# Mutating a nanobody against an Aquabacterium Ig-like domain protein

The target is an Ig-like domain-containing protein from an unclassified Aquabacterium.

Target sequence: MSDILFWHNSEVLHVIPPDEDNQAARITFSAAAVERAGMPGFLKPVELVLVQARLTGPVSSCMGSISEGSCRVGSGMVRQLTLPWVSDGAVQLTLQFHNGSTLLIEAASAHCVPGPDTRFIESYAC

Starting nanobody, numbered sequentially along the chain: QVQLVQSGGGLVQAGGSLRLSCAASVRISDIVFMGWYRQAPGKQRELVADIFRGDVTRYADSGKGRFTISRDNAKNTVYLQMNRLKPEDTAVYYCHALLLTPPPRRAWGQGTQVTVSS

Computed backbone of the complex, before any changes:
């Protein structure tokens, strides 16, 4: 059963930039907005990993609710992610946050694969 | 069917070292990344280390500076060298891989116990 991740209204806990020993950036979602077999909800937690990444923007301020996202893989637009997701080529990701911050990430590849403890929470179950 | 076969592990005194191995039944080139999670009693699985294509690595803070992940493509095997082990490293260690299948799929090893006594 596949989950479809949408950028809009996904909640980002923090963006972890690459460092000298690790060339993979991470976007940690505290709640990723998804649709599972037509059912809207959230996955908590889930991580988008961007390999050999270069980040442009105020990384420490890139948190909270995403207002808009766009993702290019090669020359093609990727409007949503079918999880588990692996890019078929280089990635250019732009995220706009409701707090006004904008983040651009350029990476050689990316993937988004729910972890063993990731849970699906239906939106109407509150 | 892809299998990840783990070896290594066991009982060691604090300050000691262990090397864990994980052999894949498919070529490493058909694997997006491999790595290790661990699970202590009563806790959720947590990332330990991953190795991606191009030998790009990622380490959790708990083992950073003490653990080294590496791979040998000729043997389809990934290694986790764990140095200066502490009792809090005691856990079941699980190899994992993300397979390049349609759709991409995560596979897990059988788990190996690491016990660090003081």
């Amino acid at each position: 059963m596949s989950d479809i991740l949408f950028w809009h209204n996904s909640e980002v806990l923090h963006v972890i930039p690459p460092d000298e020993d690790n060339q993979a950036a991470r976007i940690t979602f505290s709640a990723a907005a998804v649709e599972r077999a037509g059912m809207p909800g959230f996955l908590k937690p889930v991580e988008l990993v961007l390999v050999q990444a270069r980040l442009t923007g105020p990384v420490s301020s890139c948190m909270g609710s995403i207002s808009e996202g766009s993702c290019r893989v090669g020359s093609g637009m990727v409007r949503q992610l079918t999880l588990p997701w692996v890019s078929d080529g280089a990635v250019q990701l732009t995220l706009q946050f409701h707090n006004g911050s904008t983040l651009l990430i350029e990476a050689a590849s990316a993937h988004c694969v729910p972890g063993p403890d990731t849970r699906f929470i239906e939106s109407y179950a509150c | 069917q892809v299998q990840l076969v783990q070896s290594g592990g066991g009982l060691v005194q604090a300050g000691g070292s262990l090397r864990l191995s994980c052999a894949a039944s498919v070529r490493i080139s058909d694997i997006v990344f491999m790595g290790w999670y661990r699970q202590a009693p009563g806790k959720q699985r947590e990332l330990v280390a991953d190795i991606f294509r191009g030998d790009v690595t990622r380490y959790a803070d708990s083992g950073k500076g003490r653990f080294t992940i590496s791979r040998d493509n000729a043997k389809n095997t990934v290694y986790l060298q764990m140095n200066r082990l502490k009792p809090e490293d005691t856990a079941v260690y699980y190899c994992h891989a993300l397979l390049l299948t349609p759709p991409p799929r995560r596979a897990w090893g059988q788990g190996t116990q690491v016990t660090v006594s003081s």

Every structure and binding effect described here is predicted by computation, not measured.

## 1. Position 33

Lysine in place of Phe33, in the nanobody's CDR1, ranks lower than the starting design. The mutation trades an aromatic ring for a flexible, positively charged chain. Neither version settles reliably on the target, so contacts cannot explain the difference. The starting sequence remains the working design.

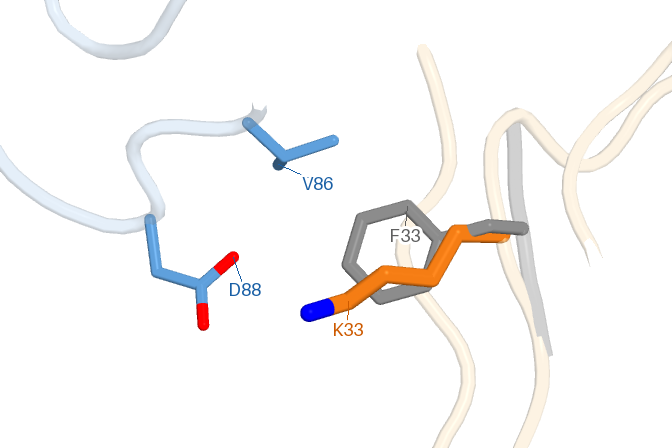
Lysine in place of Phe33 near target Val86 and Asp88, with the old side chain overlaid in gray, the new one in orange and target residues in blue. Only one of the repeated predictions is pictured each time, with dashes for its possible hydrogen bonds; only those that persist from model to model count as bonds in the text.

## 2. Positions 52 and 104

Valine in place of Phe52 in CDR2, together with arginine in place of Pro104 in CDR3, is expected to hurt. The nanobody still has no dependable placement, and neither mutation can be singled out. Both are dropped.

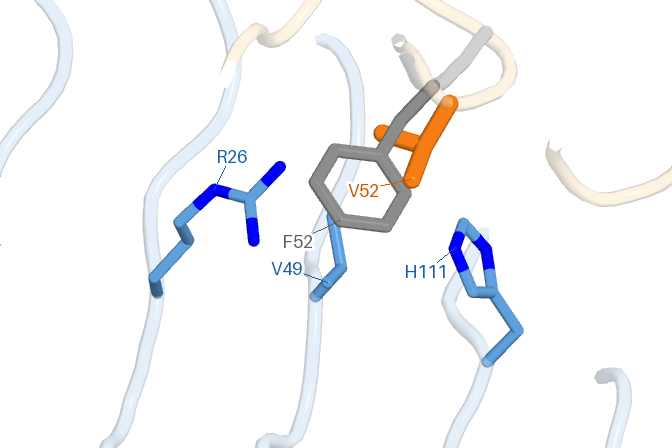
Valine in place of Phe52, with target Arg26, Val49 and His111.

## 3. Position 104

With tryptophan in place of Pro104, the nanobody ranks higher. It now takes up a defined position, with the new side chain against Pro84 in a target loop. Aromatic rings pair well with proline, which may help anchor CDR3, although removing the nanobody's own proline could also free that loop. Trp104 joins the working design.

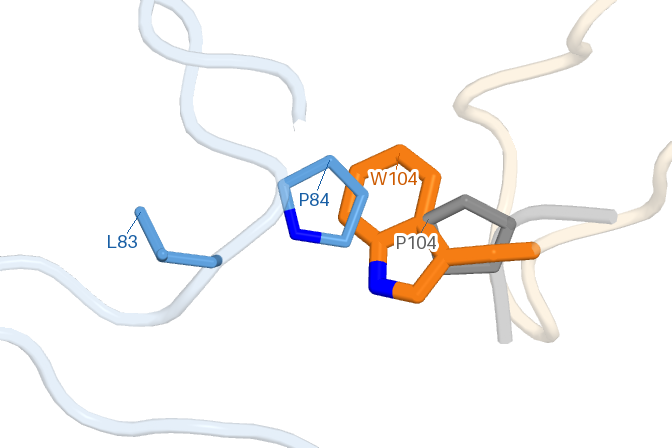
Tryptophan in place of Pro104, with target Leu83 and Pro84.

## 4. Position 96

Tryptophan in place of His96 in CDR3 ranks far lower. The histidine rests against target Pro116, whereas the mutant loses its reliable placement altogether. This proline apparently leaves too little room for the larger double ring, and His96 stays.

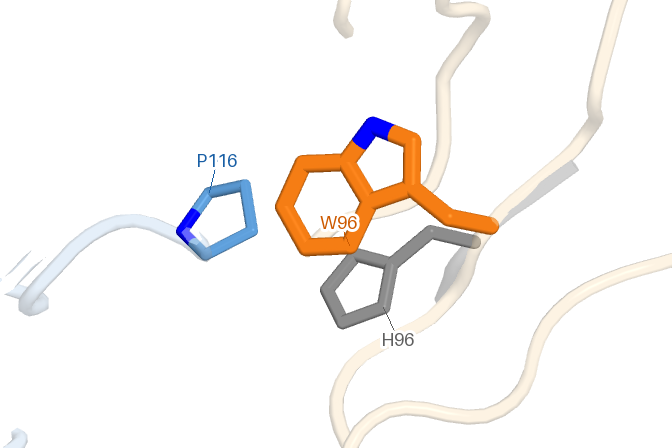
Tryptophan in place of His96, with target Pro116.

## 5. Positions 52 and 98

This step puts glutamine in place of Phe52 and methionine in place of Leu98 in CDR3, and it is expected to help. The phenylalanine lay against target Val86 and His111; the glutamine instead forms a hydrogen bond with His111, a polar partner for its amide. Met98 keeps leucine's contact with target Val113 and also reaches Pro84.

Nearby, the nanobody's Val32 gains target His111 and its Arg53 gains Val86. Its Val56 moves from target Val51 to Ala24, and its Thr57 loses a backbone hydrogen bond to Arg26. Both mutations are carried forward, with their separate contributions unknown.

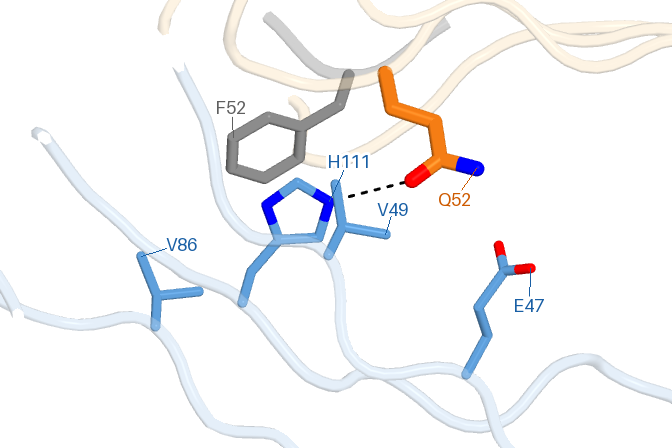
Glutamine in place of Phe52, with target Glu47, Val49, Val86 and His111.

## 6. Positions 56 and 98

Leucine in place of Val56 in CDR2, paired with phenylalanine in place of Met98, ranks lower. The valine touches target Ala24 and Val49, while the longer leucine touches Gln23 and Ala24. Phe98 meets the same target residues as methionine, and the nanobody's Thr57 loses a hydrogen bond to target Asn22. CDR2 may be nudged out of position, but either mutation could be responsible. Neither is kept.

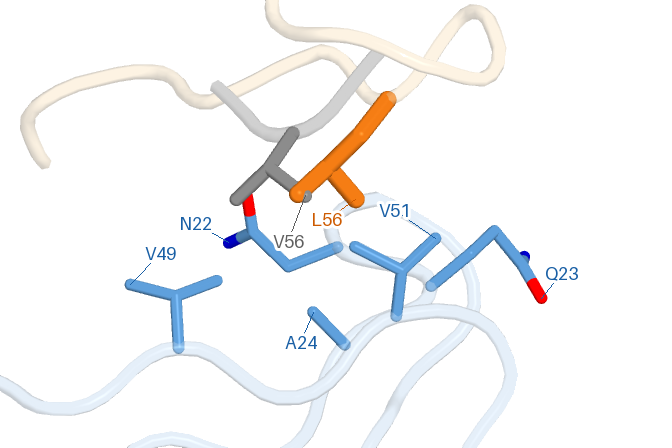
Leucine in place of Val56, with target Asn22, Gln23, Ala24, Val49 and Val51.

## 7. Positions 56 and 58

Phenylalanine in place of Val56 and glycine in place of Arg58, both in CDR2, are together expected to hurt badly. The binding arrangement becomes uncertain. Glycine cannot supply the arginine's salt bridge with target Glu47, and phenylalanine may crowd the spot that valine fills beside target Ala24 and Val49. Either could account for the drop, and the pair is discarded.

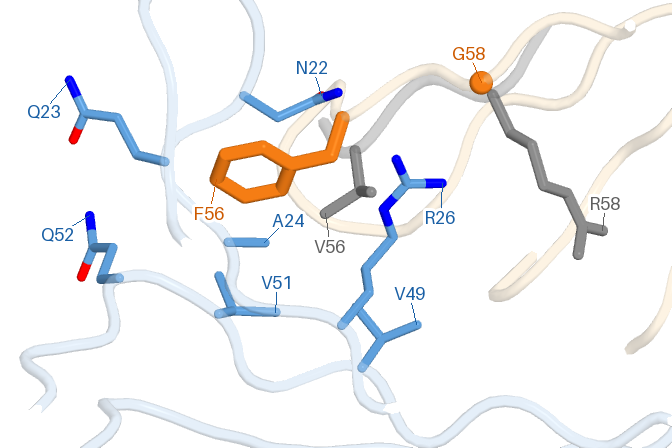
Phenylalanine in place of Val56 and glycine in place of Arg58, overlaid on the earlier complex with target residues including Ala24, Arg26 and Val49.

## 8. Position 104

The design ranks lower with tyrosine in place of Trp104. Both rings lie against target Pro84 and Val86, so their direct contacts do not explain the result. The cost may be indirect, since the nanobody's Arg106 no longer rests against target Gly115. Tryptophan is retained.

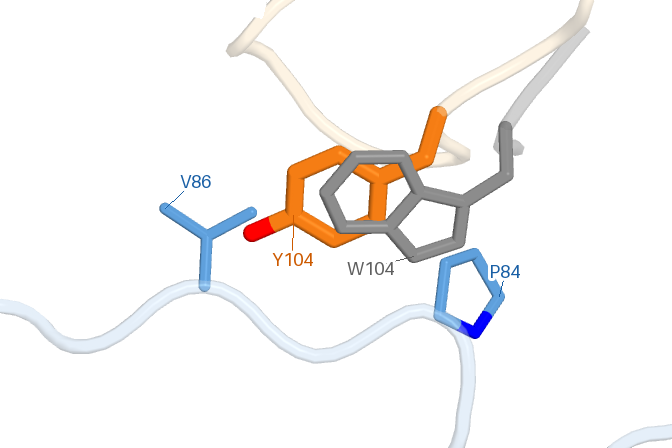
Tyrosine in place of Trp104, with target Pro84 and Val86.

## 9. Positions 53 and 100

Glycine in place of Arg53 in CDR2, combined with proline in place of Leu100 in CDR3, ranks much lower. Both original side chains touch target Val86, and the mutant can no longer be placed with confidence. Stripping cover from that valine is a plausible cause, as is altering the backbone flexibility of two loops at once. The working design is unchanged.

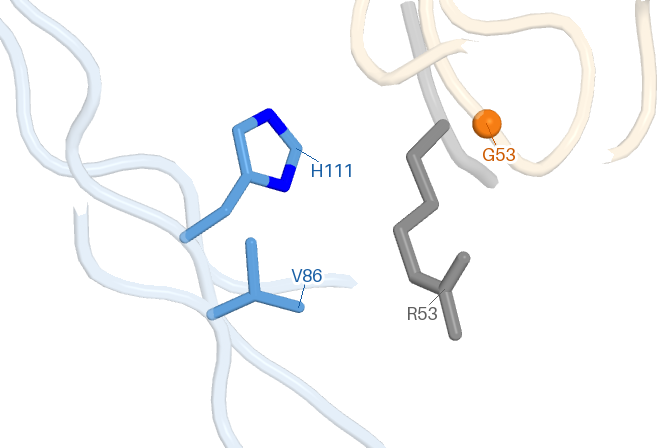
Glycine in place of Arg53, overlaid on the earlier complex with target Val86 and His111.

## 10. Position 56

On its own, tyrosine in place of Val56 is expected to hurt severely. Valine's fit against target Ala24 and Val49 gives way to an unresolved complex. Leucine, phenylalanine and tyrosine have now all appeared here in lower-ranking designs, which suggests space for only a compact side chain. Val56 stays.

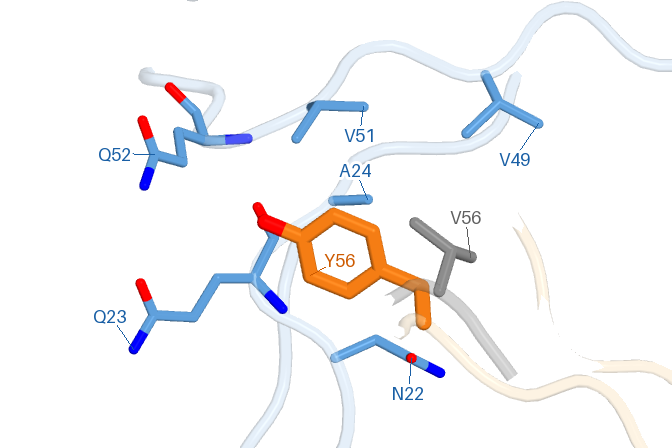
Tyrosine in place of Val56, overlaid on the earlier complex with target residues including Ala24, Val49 and Val51.

## 11. Position 57

Alanine in place of Thr57 in CDR2 ranks far lower. Threonine forms hydrogen bonds with target Asn22 through both its backbone and its side chain, and with alanine the nanobody has no dependable placement. The mutation removes a hydroxyl group and a branched shape together, so this step cannot show which matters. It is not kept.

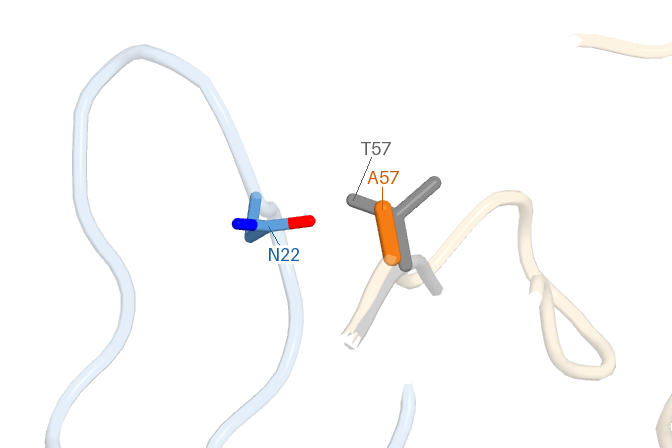
Alanine in place of Thr57, with target Asn22.

## 12. Positions 57 and 100

Valine in place of Thr57, along with methionine in place of Leu100, ranks higher. Val57 keeps the backbone hydrogen bond to target Asn22 but has no hydroxyl for the other. Met100 gives up leucine's contact with target Val86 and finds no consistent partner, so the contacts do not explain the gain.

The hydroxyl appears dispensable in this combination. Valine and threonine both branch next to the backbone, unlike alanine, and that shape may hold the chain in position for Asn22. Both mutations enter the working design.

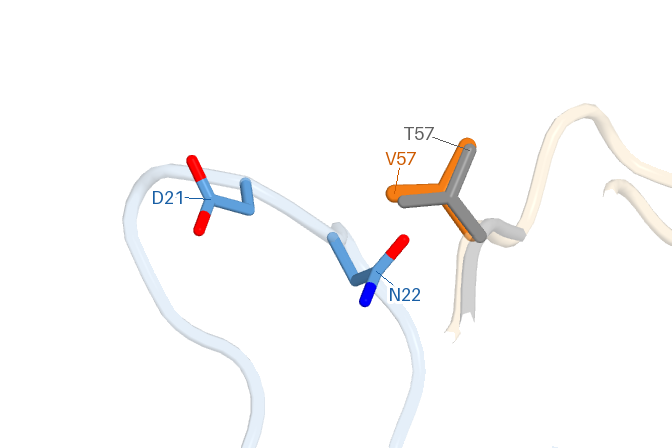
Valine in place of Thr57, with target Asp21 and Asn22.

## 13. Position 104

Serine in place of Trp104 ranks about the same. Tryptophan at this stage covers target Pro84, Val86 and Val113, while serine only grazes Pro84. The nanobody's Met100 now meets target Pro84, Trp85 and Val86, although its Val32 loses Val113. Methionine seems to compensate for the missing ring, which would explain why so large a change costs so little. With no clear gain, Trp104 remains.

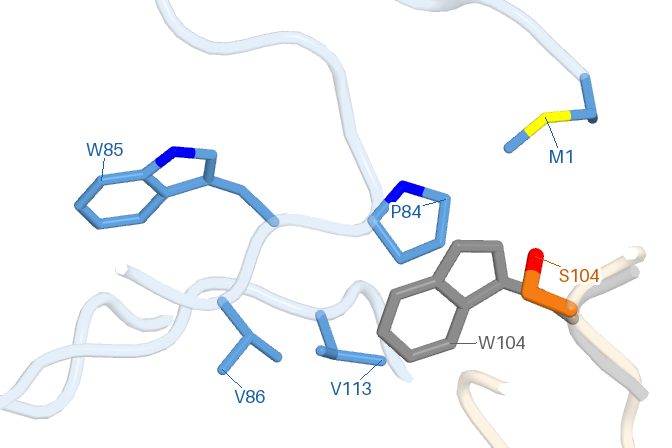
Serine in place of Trp104, with target Met1, Pro84, Trp85, Val86 and Val113.

## 14. Positions 54 and 104

Serine in place of Gly54 in CDR2, with glycine in place of Trp104, is expected to hurt greatly. Gly54 only brushes target Val51, Trp104 covers the patch around target Pro84, and the double mutant has no trustworthy placement. Since serine is tolerated at 104, losing the ring is unlikely to be the whole story. A floppier CDR3 or a side chain at 54 may be to blame, and both mutations are dropped.

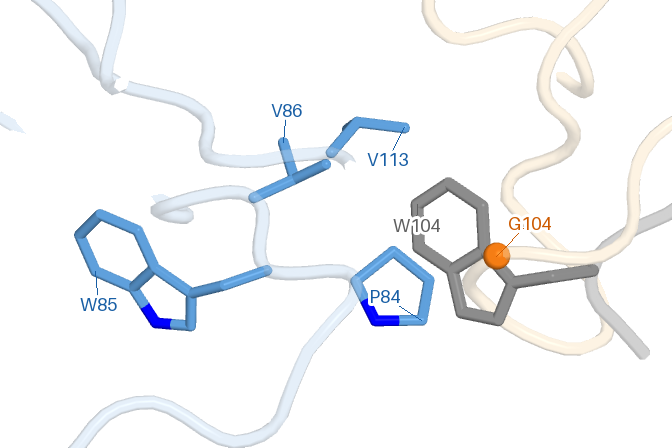
Glycine in place of Trp104, with target Pro84, Trp85, Val86 and Val113.

## 15. Positions 58 and 106

With tyrosine in place of both Arg58 and CDR3's Arg106, the design ranks far lower. Tyr58 lies against target Asn22 and Arg26, relieving a close approach of positive charges but forfeiting the salt bridge with Glu47. Arg106 had formed hydrogen bonds to the backbone of target Pro114 and Gly115 and rested against Gly115 and Pro116; Tyr106 touches Pro84 instead.

The whole nanobody shifts. It gains contacts, including a salt bridge from its Asp50 to target Arg26, but its Val32, Gln52 and Val56 lose target Val113, His111 and Ala24, respectively. One or both arginines probably hold the favored orientation, and both stay.

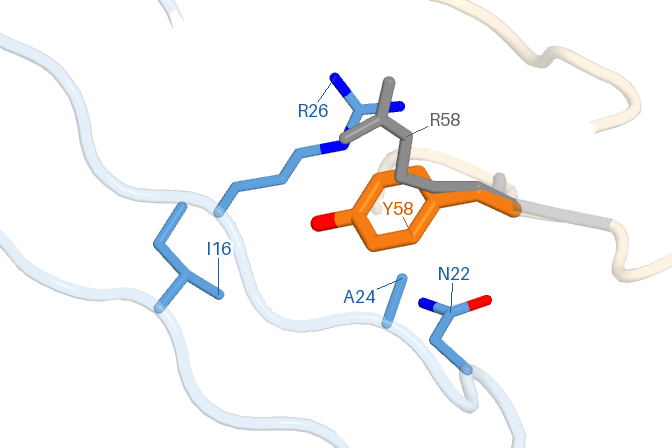
Tyrosine in place of Arg58, with target Ile16, Asn22, Ala24 and Arg26.

## 16. Position 54

Asparagine in place of Gly54 ranks much lower. Despite glycine's minimal contact with target Val51, replacing it leaves the complex poorly defined. The CDR2 turn may need glycine's backbone freedom, or there may be no room for a side chain. Either reading also fits the serine variant in step 14. Glycine is retained.

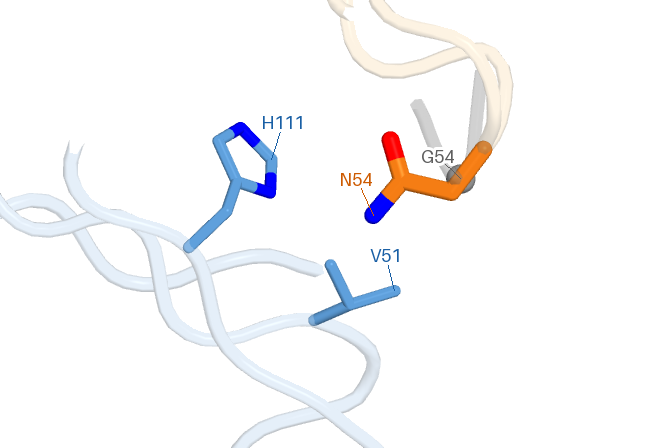
Asparagine in place of Gly54, overlaid on the earlier complex with target Val51 and His111.

## 17. Position 33

Isoleucine in place of Phe33 is expected to help. Both residues touch target Val113, so the gain brings no new partner at this position. A smaller, branched hydrocarbon may simply fit that valine better, and a preference for nonpolar groups would also agree with lysine's lower rank in step 1. Ile33 is carried forward.

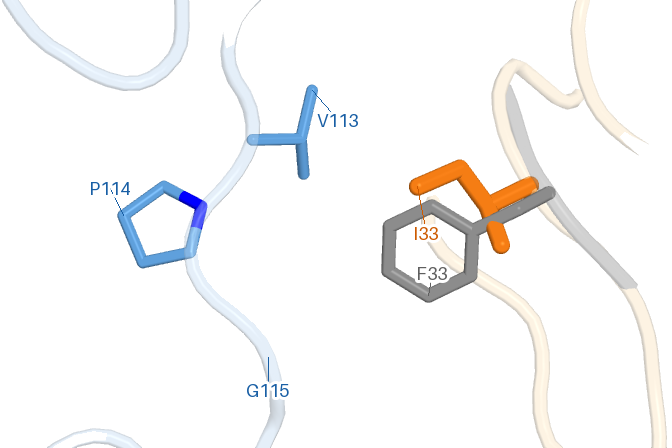
Isoleucine in place of Phe33, with target Val113, Pro114 and Gly115.

## What the predictions favor

The best design carries Ile33, Gln52, Val57, Met98, Met100 and Trp104. It ranks far higher than the start and has a confidently predicted interface.

Final sequence: QVQLVQSGGGLVQAGGSLRLSCAASVRISDIVIMGWYRQAPGKQRELVADIQRGDVVRYADSGKGRFTISRDNAKNTVYLQMNRLKPEDTAVYYCHAMLMTPPWRRAWGQGTQVTVSS

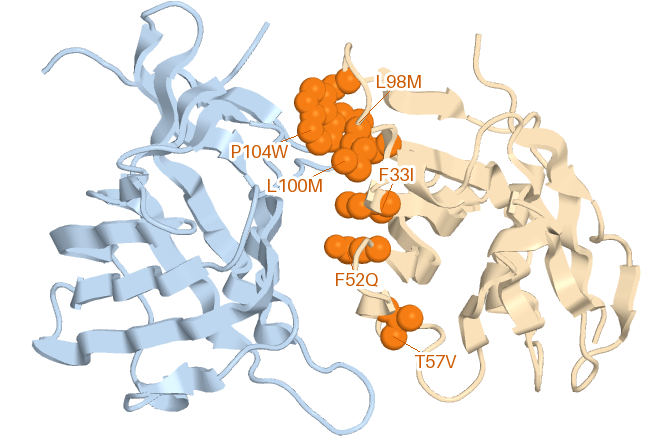
The whole final complex, with the target in pale blue, the nanobody in pale orange and the side chains that differ from the start as orange spheres.

The predictions favor nonpolar cover over the target's Pro84, Val86 and Val113. The nanobody supplies it through Val32, Ile33, Met98, Trp104 and the side chain of Arg53, though serine can stand in at 104 when Met100 is present. Target Pro116 is met by the nanobody's His96 and framework Tyr37 and Trp108.

Polar partners surround these patches. The nanobody's Gln52 forms a hydrogen bond with target His111, and its Arg106 does so with the backbone of Pro114 and Gly115. Its Arg58 and framework Arg45 form salt bridges with target Glu47 and Asp117, respectively, although Arg58 also sits near the like-charged target Arg26.

In CDR2, the favored pattern is glycine at 54, a compact valine at 56 and a branched residue at 57, whose backbone bonds to target Asn22. The predictions argue against bulky rings at 56 or 96, asparagine at 54, alanine at 57, lysine at 33, tyrosine at 104, and exchanging both Arg58 and Arg106 for tyrosine.